The target is an ART-PolyVal-like domain-containing protein from Bacteroidota: MNTQISISDTVFYHGTNANFDNFDISMRGSNTEWSNTVHGFFFADKIENALLFGERIIKARLSLKNPIDLRLESIFSIQSQASTIWEILTGEILSNEEALYTLNEEIGLGELGELRDALDTEDANAILVEKGYDGILSSLGNEQIEYIVFSVNQIEQLAN

The starting design is a 77-residue minibinder: RRGDYPKPQQLAQLQSELRFFAGQIDEYFPRYQELKRMEASGDFDDADRKELERVAKNLEKLIDSYFATLAEYEALR

Co-folded model of the target and the binder:
Amino acid sequence: MNTQISISDTVFYHGTNANFDNFDISMRGSNTEWSNTVHGFFFADKIENALLFGERIIKARLSLKNPIDLRLESIFSIQSQASTIWEILTGEILSNEEALYTLNEEIGLGELGELRDALDTEDANAILVEKGYDGILSSLGNEQIEYIVFSVNQIEQLAN
Amino acid sequence: RRGDYPKPQQLAQLQSELRFFAGQIDEYFPRYQELKRMEASGDFDDADRKELERVAKNLEKLIDSYFATLAEYEALR
């Protein structure tokens, strides 16, 4: 099953309390009161979810071609990303097949907190970029999706 | 790292995780019970033993995670 998202027809929303005209690479990792910007820029596909992060809503289209899928139902289930997750967690390199097995036998769904802590680091972001990922899908709560892009060139800001 | 989100979002994430863990526990527990009955009856080979160990380990992790998440939720709200 292909988890790649075609987003050309979807309008995304960025919520912020910051006052800026355009997304800027210098904002990566320094944006706003929310430190979860180590990876880049957060978007929601529904405006009410973007409002959780700020009253200012910026509309955009996103180029997100190879995201890593870190949603609850997916994070330990996709062989093609398992090696990358294992490396981030342990520093050890296994094949995707070996990593998938070991993640399910040693980490499993019950250790999400430790994995989240390892993933929310500059070192983890560097590994993701090196492996060719251009963003993250994560769980926003209530079965909603958080879309993260790593670079400003992935963002086509739309007029209001 | 949950503290990096707005508080309403942190609570929603915790609630979603609690429901997910509870659902996973409900899926694993019947198989665990069946394997324990097979062990007690002597209808239990090496493959069954390995499966019981894996299921029991997963259940323990899920239960521990559920209660750790619940404690975090109660401390935050």
């Amino acid at each position: 099953m292909n988890t790649q998202i075609s987003i050309s027809d979807t309008v995304f929303y960025h919520g912020t309390n910051a006052n800026f005209d355009n997304f800027d690479i210098s904002m990566r990792g320094s944006n706003t009161e929310w430190s979860n910007t180590v990876h880049g820029f957060f978007f929601a596909d529904k405006i009410e979810n973007a409002l959780l992060f700020g009253e200012r809503i910026i509309k955009a289209r996103l180029s997100l071609k190879n995201p890593i899928d870190l949603r609850l139902e997916s994070i330990f289930s996709i062989q093609s990303q398992a090696s990358t997750i294992w490396e981030i967690l342990t520093g050890e390199i296994l094949s995707n097949e070996e990593a998938l097995y070991t993640l399910n036998e040693e980490i499993g769904l019950g250790e999400l907190g430790e994995l989240r802590d390892a993933l929310d680091t500059e070192d983890a972001n560097a590994i993701l970029v090196e492996k060719g990922y251009d963003g993250i899908l994560s769980s926003l709560g209530n079965e909603q999706i958080e879309y993260i892009v790593f670079s400003v060139n992935q963002i086509e800001q739309l007029a209001n | 790292r949950r503290g990096d989100y707005p508080k309403p979002q942190q609570l929603a994430q915790l609630q979603s995780e609690l429901r997910f863990f509870a659902g996973q526990i409900d899926e694993y527990f019947p198989r665990y019970q069946e394997l324990k009955r097979m062990e007690a009856s002597g209808d239990f080979d090496d493959a069954d033993r390995k499966e019981l160990e894996r299921v029991a380990k997963n259940l323990e992790k899920l239960i521990d995670s559920y209660f750790a998440t619940l404690a975090e939720y109660e401390a935050l709200r």

The target's site combines nonpolar side chains (Leu52, Phe53, Leu72, Phe76, Leu109, Leu140), backbone around Gly108 and Gly141, and charged residues such as Glu105 and Arg116. Every structure and binding outcome here is computed, not measured. Each candidate edits the baseline, the best binder so far, which is initially the starting design.

Problem: Characterise the binding outcome of leucine in place of Pro6.

Solution: Impaired binding is predicted. Neither version can be placed reliably on the target, so contacts offer no explanation. Proline restricts the backbone, and the binder's opening loop may benefit from that stiffness. The edit is dropped.

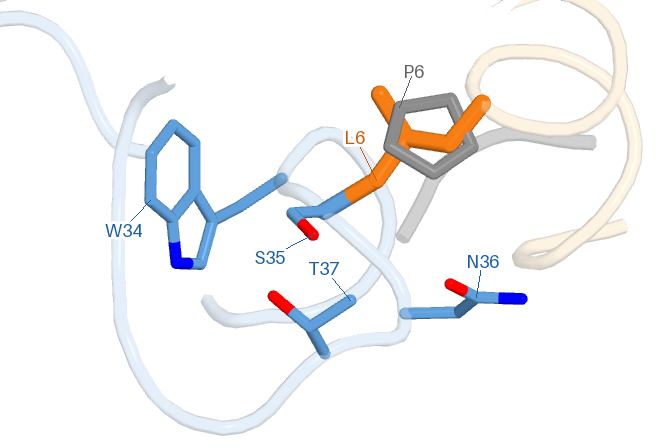
Leucine (orange) in place of Pro6 (gray), with target Trp34, Ser35, Asn36 and Thr37 (blue) and the old binder laid onto the new pose. The close-ups each come from a single predicted structure, whose polar contacts are dashed; the text goes by what most predictions agree on, which may be fewer bonds.

Problem: Are leucine in place of Phe20 and asparagine in place of Lys61 likely to make the binder stickier toward the target?

Solution: No, it is predicted to be less sticky. The first helix loses an aromatic ring and the second a positive charge. There is still no dependable pose, and either edit could be responsible. Neither is kept.

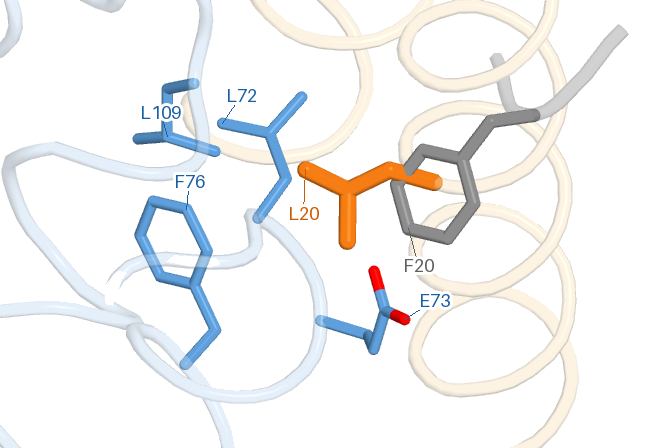
Leucine in place of Phe20, with target Leu72, Glu73, Phe76 and Leu109.

Problem: State how glutamate in place of Ser16 alters the interaction between binder and target.

Solution: The predicted interaction is enhanced. The binder now takes a well-defined pose, in which Glu16, on its first helix, rests against target Leu72 and Gly141 and hydrogen-bonds to the backbone of target Gly141 and Glu143. Glutamate plausibly reaches backbone amides that are too distant for serine. This candidate becomes the baseline.

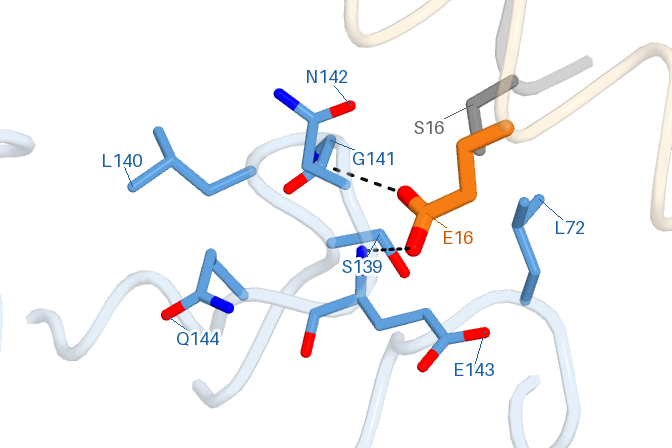
Glutamate in place of Ser16, with target Leu72, Ser139, Gly141 and Glu143.

Problem: Describe the change in predicted affinity resulting from tryptophan in place of Tyr5 and leucine in place of Pro6.

Solution: Predicted affinity falls. In the baseline's opening loop, Tyr5 lies against target Trp34 and Phe53, and Pro6 against target Leu52 and Phe53. With both enlarged, the pose becomes uncertain. Leucine was already unfavorable alone, but tryptophan's share is unknown. The baseline stands.

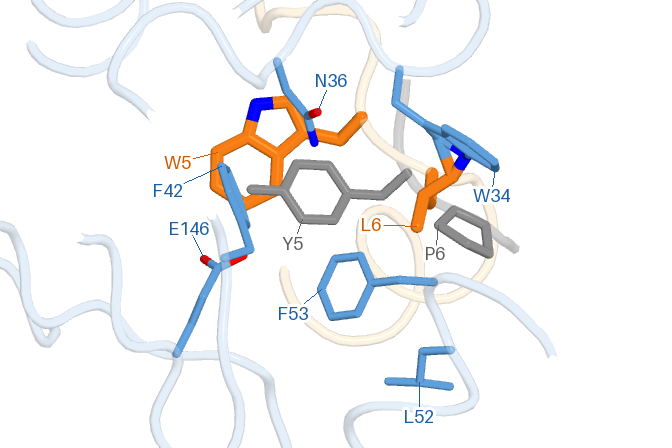
Tryptophan in place of Tyr5 and leucine in place of Pro6, with target Trp34, Leu52 and Phe53.

Problem: Do arginine in place of Asp4 and serine in place of Glu16 help or hurt?

Solution: They are predicted to hurt. Loop residue Asp4 has no lasting target contact, whereas Glu16 bonds to the target's backbone, and the candidate has no reliable pose. Undoing the earlier glutamate edit is the likelier cause, though arginine may contribute. Both edits are discarded.

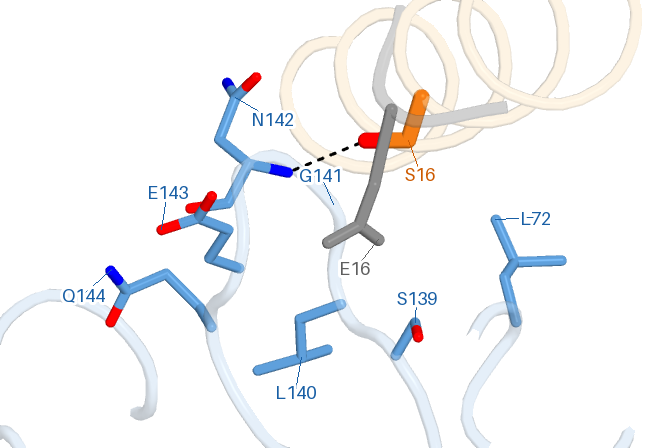
Serine in place of Glu16, with target Leu72, Ser139, Gly141 and Glu143.

Problem: Is this binder improved by valine in place of Phe20?

Solution: It appears not; predicted binding hardly changes. Phe20 touches target Leu72 and Leu109, while the smaller valine reaches only Leu72. Binder Glu16 loses its packing against target Gly141 and its bond to target Glu143, but binder Tyr5 gains contact with target Glu146. A smaller nonpolar group seems adequate here. The baseline keeps Phe20.

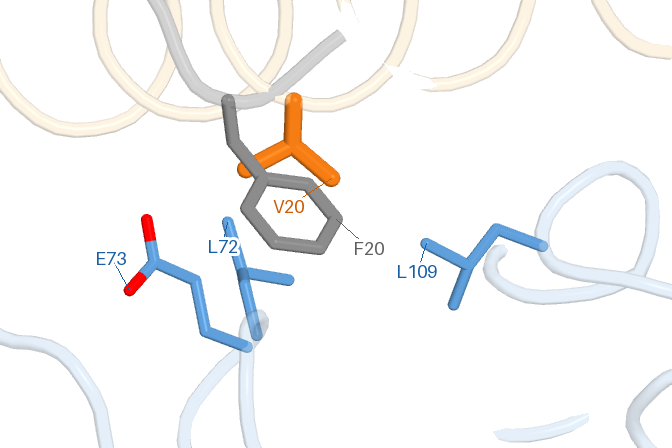
Valine in place of Phe20, with target Leu72, Glu73 and Leu109.

Problem: Characterise the binding outcome of tyrosine in place of Arg2 and isoleucine in place of Pro6.

Solution: Modelled binding is impaired. Loop residue Arg2 sits near the similarly charged target Arg116, so replacing it could ease repulsion, yet the candidate finds no clear pose. Losing proline's fit against target Leu52 and Phe53 may matter more, although the pair cannot prove it. Neither edit is retained.

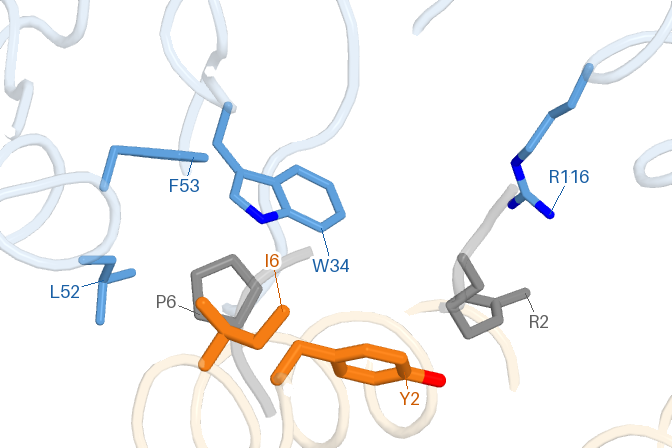
Tyrosine in place of Arg2 and isoleucine in place of Pro6, laid onto the earlier design's pose, with target Trp34, Leu52, Phe53 and Arg116.

Problem: Is methionine in place of Arg1 likely to make the binder stickier?

Solution: No, binding is expected to stay about the same. Arg1, at the tip of the opening loop, only grazes target Trp34 and Thr37. Methionine leans on target Asp120 and hydrogen-bonds to it through its own backbone. Contacts from a presumably mobile chain end may be worth little. Arg1 stays.

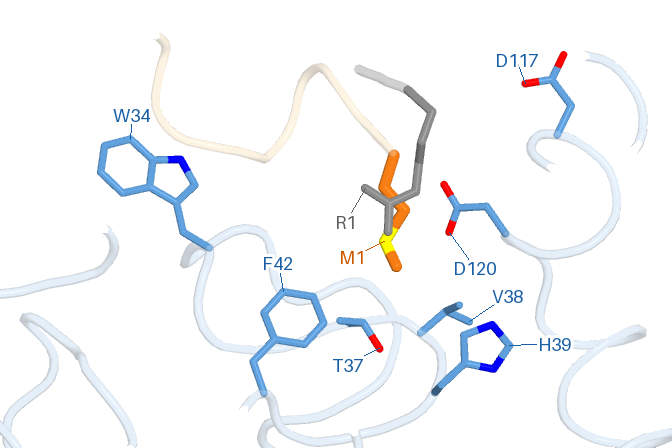
Methionine in place of Arg1, with target Trp34, Thr37 and Asp120.

Problem: State how phenylalanine in place of Pro6 and arginine in place of Lys61 alter the interaction.

Solution: The computed interaction is diminished. In the baseline, Pro6 meets target Leu52 and Phe53, and Lys61 hydrogen-bonds to the backbone of target Glu106. The candidate cannot be positioned with confidence. Arginine preserves the charge, which makes the proline edit the stronger suspect without isolating it. Both are dropped.

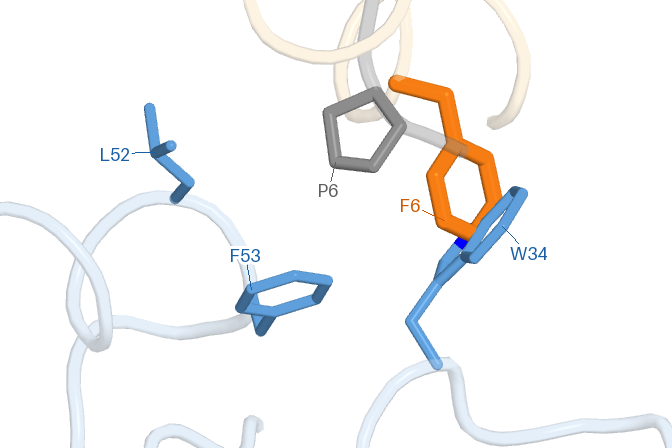
Phenylalanine in place of Pro6, laid onto the earlier design's pose, with target Trp34, Leu52 and Phe53.

Problem: Describe the change in predicted affinity resulting from isoleucine in place of Pro6 and asparagine in place of Phe20.

Solution: Predicted affinity falls sharply, and no trustworthy pose remains. Two nonpolar contacts are edited together: Pro6 with target Leu52 and Phe53, and Phe20 with target Leu72 and Leu109. A polar amide is a poor partner for leucines and may compound the loss of proline. The baseline is unchanged.

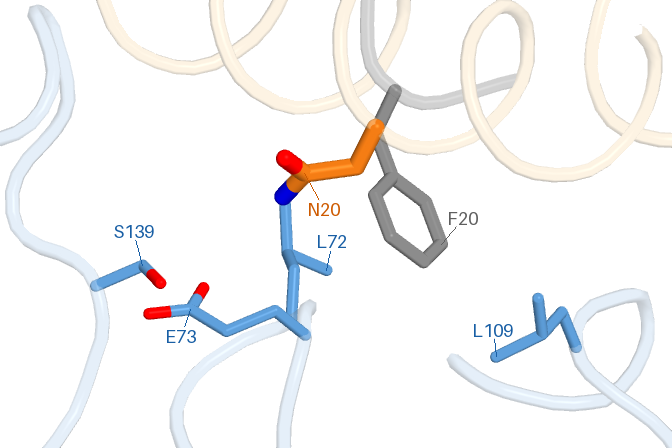
Asparagine in place of Phe20, laid onto the earlier design's pose, with target Leu72, Glu73 and Leu109.

Problem: Does phenylalanine in place of Arg1 help or hurt?

Solution: Neither, by prediction. Where arginine brushes target Trp34 and Thr37, the ring nestles among target His39, Leu119, Ile136, Ser138 and Ile148. Binder Tyr5 also picks up target Glu146. These largely nonpolar surroundings should suit phenylalanine, so the contacts do not explain the lack of gain. The edit is set aside.

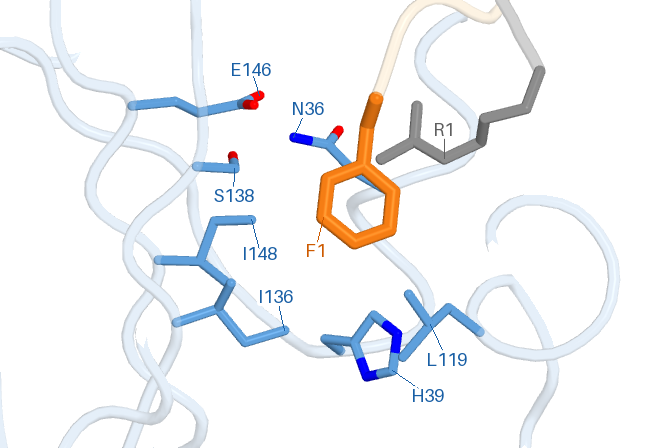
Phenylalanine in place of Arg1, with target His39, Leu119, Ile136 and Ile148 and the old binder laid onto the new pose.

Problem: Is this binder improved by arginine in place of Gln24?

Solution: It appears so, and the predicted gain is large. Gln24, on the first helix, simply rests on target Leu109. Arginine lies against target Asn104 and hydrogen-bonds to its side chain and to the backbone of target Asn104 and Gly108. Its long reach and hydrogen-bond donors seem well matched to the carbonyl oxygens near the end of this target helix.

The pose also shifts. Binder Glu16 gains a hydrogen bond to target Ser139, binder Glu17 meets target Leu112, and binder Phe20 meets target Phe76. Meanwhile, binder Pro6 leaves target Phe53, and binder Gln9 loses its packing and hydrogen bond with target Leu140. This candidate becomes the baseline.

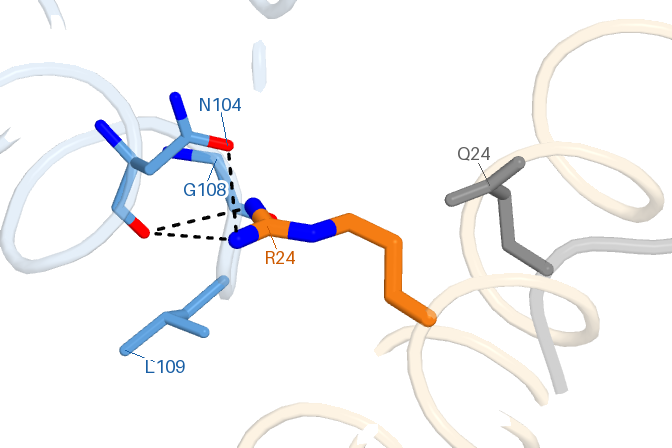
Arginine in place of Gln24, with target Asn104, Gly108 and Leu109.

Problem: Characterise the binding outcome of valine in place of Gln9 and alanine in place of Leu62.

Solution: Improved binding is predicted. On the first helix, Gln9 touches target Leu52, whereas valine settles against target Leu140, a natural nonpolar pairing. On the second, shortening Leu62 nearly removes its contact with target Leu109. Binder Arg24 now leans on that leucine, giving up its packing and backbone bond with target Asn104. Binder Pro6 and Glu16 gain contact with target Phe53 and Leu72, respectively. Either edit could drive the improvement, and both enter the baseline.

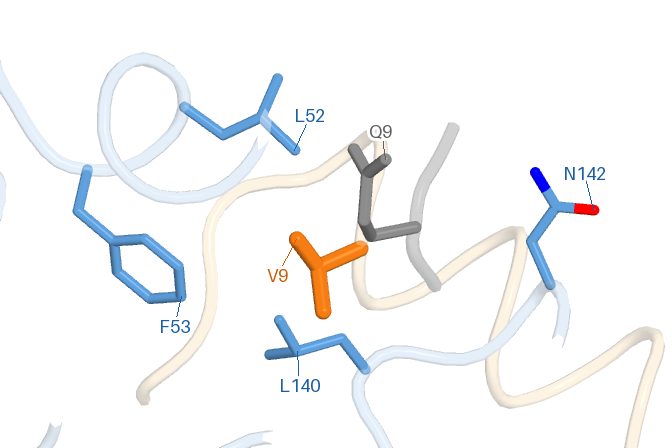
Valine in place of Gln9, with target Leu52, Phe53, Leu140 and Asn142.

Problem: Is alanine in place of Leu76 likely to make the binder stickier?

Solution: No, predicted binding is essentially unchanged. This position lies near the end of the second helix, where neither side chain makes persistent contact with the target. Leu76 stays.

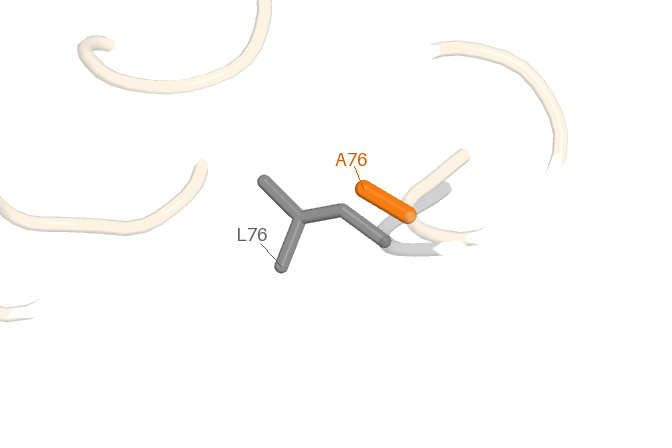
Alanine in place of Leu76, with no target residue near enough to draw.

Problem: State how aspartate in place of Arg2 alters the interaction.

Solution: It leaves the modelled interaction about the same. The like-charge pairing with target Arg116 disappears, but aspartate only skims that residue, while binder Asp4 gains contact with target Ser35. The repulsion probably costs little on this loop. The edit is not adopted.

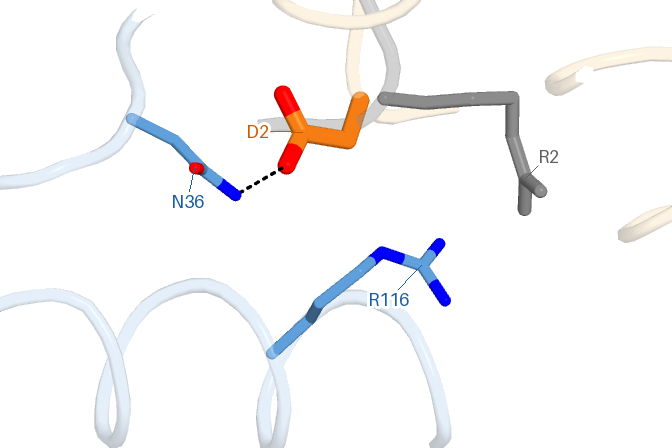
Aspartate in place of Arg2, with target Asn36 and Arg116.

Problem: Describe the change in predicted affinity resulting from tyrosine in place of Phe20.

Solution: Predicted affinity holds steady. Both rings sit against target Leu72, Phe76 and Gly108, and tyrosine adds a hydrogen bond to that glycine's backbone. Binder Arg24 switches its bond from the side chain of target Asn104 to the backbone. The hydroxyl's new bond may merely repay the cost of shedding water. Phe20 remains.

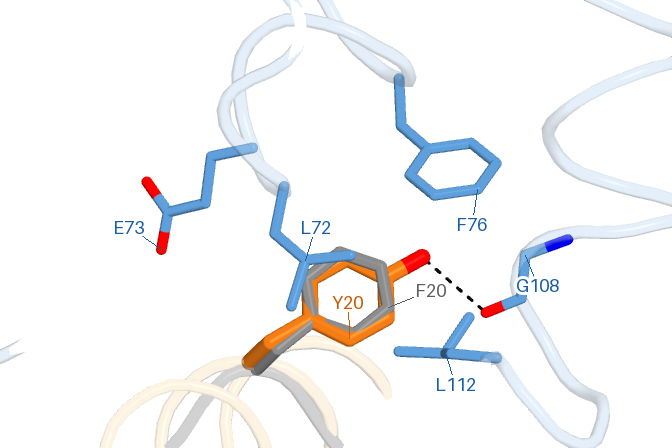
Tyrosine in place of Phe20, with target Leu72, Phe76 and Gly108.

Problem: Does asparagine in place of Asp4 help or hurt?

Solution: Neither, as computed. Aspartate has no consistent partner, while asparagine touches target Glu33 and Trp34, hydrogen-bonds to that glutamate's backbone, and bonds through its own backbone to target Ser35. These polar loop contacts may only replace bonds to water. The baseline keeps Asp4.

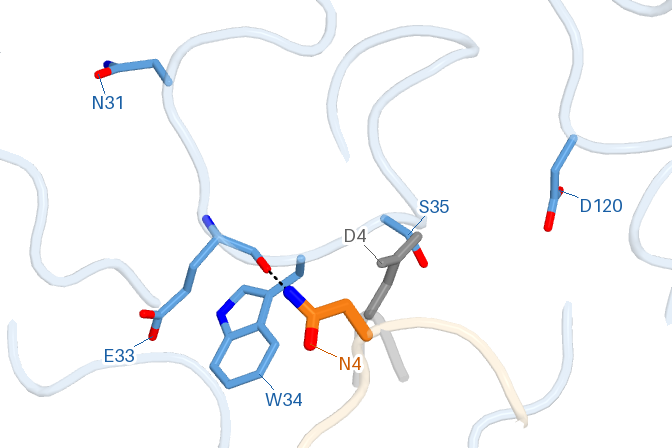
Asparagine in place of Asp4, with target Glu33, Trp34 and Ser35.

Problem: Is this binder improved by aspartate in place of Arg1?

Solution: It appears not; predicted binding stays level. In this baseline Arg1 forms a salt bridge with target Asp120. Aspartate loses it and lies near the negative charge of target Asp117. The absence of a penalty again suggests that the chain end contributes little. Arg1 is retained.

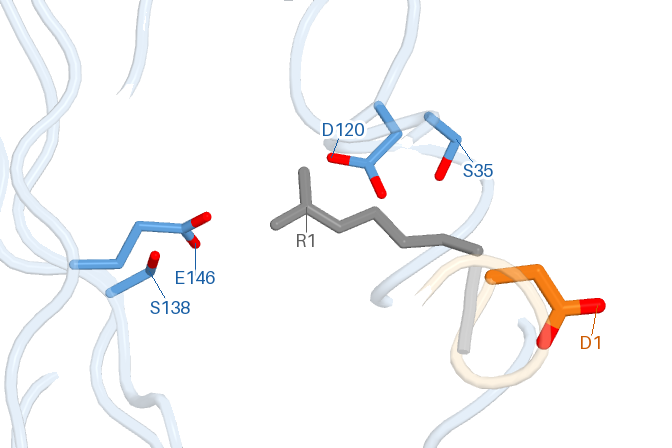
Aspartate in place of Arg1, with target Ser35, Asp120, Ser138 and Glu146.

The best design overall carries glutamate in place of Ser16, arginine in place of Gln24, valine in place of Gln9 and alanine in place of Leu62. It has a confidently modelled interface and is predicted to bind far better than the start: RRGDYPKPVQLAQLQEELRFFAGRIDEYFPRYQELKRMEASGDFDDADRKELERVAKNLEKAIDSYFATLAEYEALR

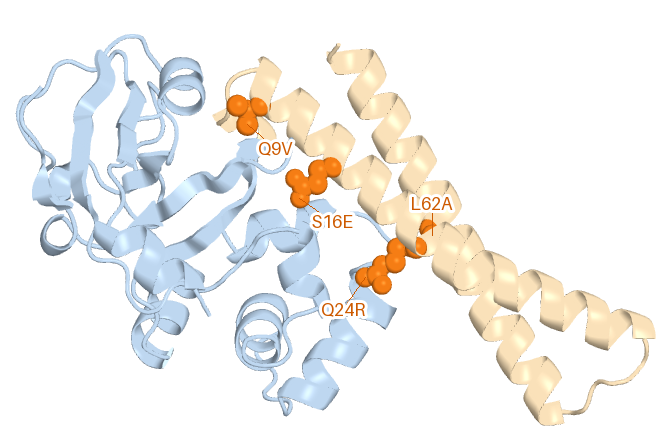
The whole final complex, with the target pale blue, the binder pale orange and the side chains that differ from the start as orange spheres.

Against this target, the predictions favor a first helix with long hydrogen-bonding side chains at two positions: glutamate at 16, reaching target Ser139, and especially arginine at 24, reaching target Asn104 and Gly108. Between them, binder Phe20 covers target Leu72 and Phe76; tyrosine does about as well there, as does valine in an earlier baseline. Binder Val9, against target Leu140, is favored together with a small alanine at 62.

Other modelled contacts are untested by edits. Binder Phe21 lies on target Leu109 and Leu112, binder Glu17 pairs with target Arg116, and binder Tyr28, Arg54 and Asn58 offer polar partners to target Glu105.

The predictions also favor keeping binder Tyr5 and Pro6 against target Phe53. Every candidate that replaces the proline with a larger nonpolar residue fares worse, though only leucine is tried alone. They caution against serine at 16 and, less certainly, asparagine at 20, and show little return from edits at binder positions 1, 2, 4 and 76, even when new contacts appear.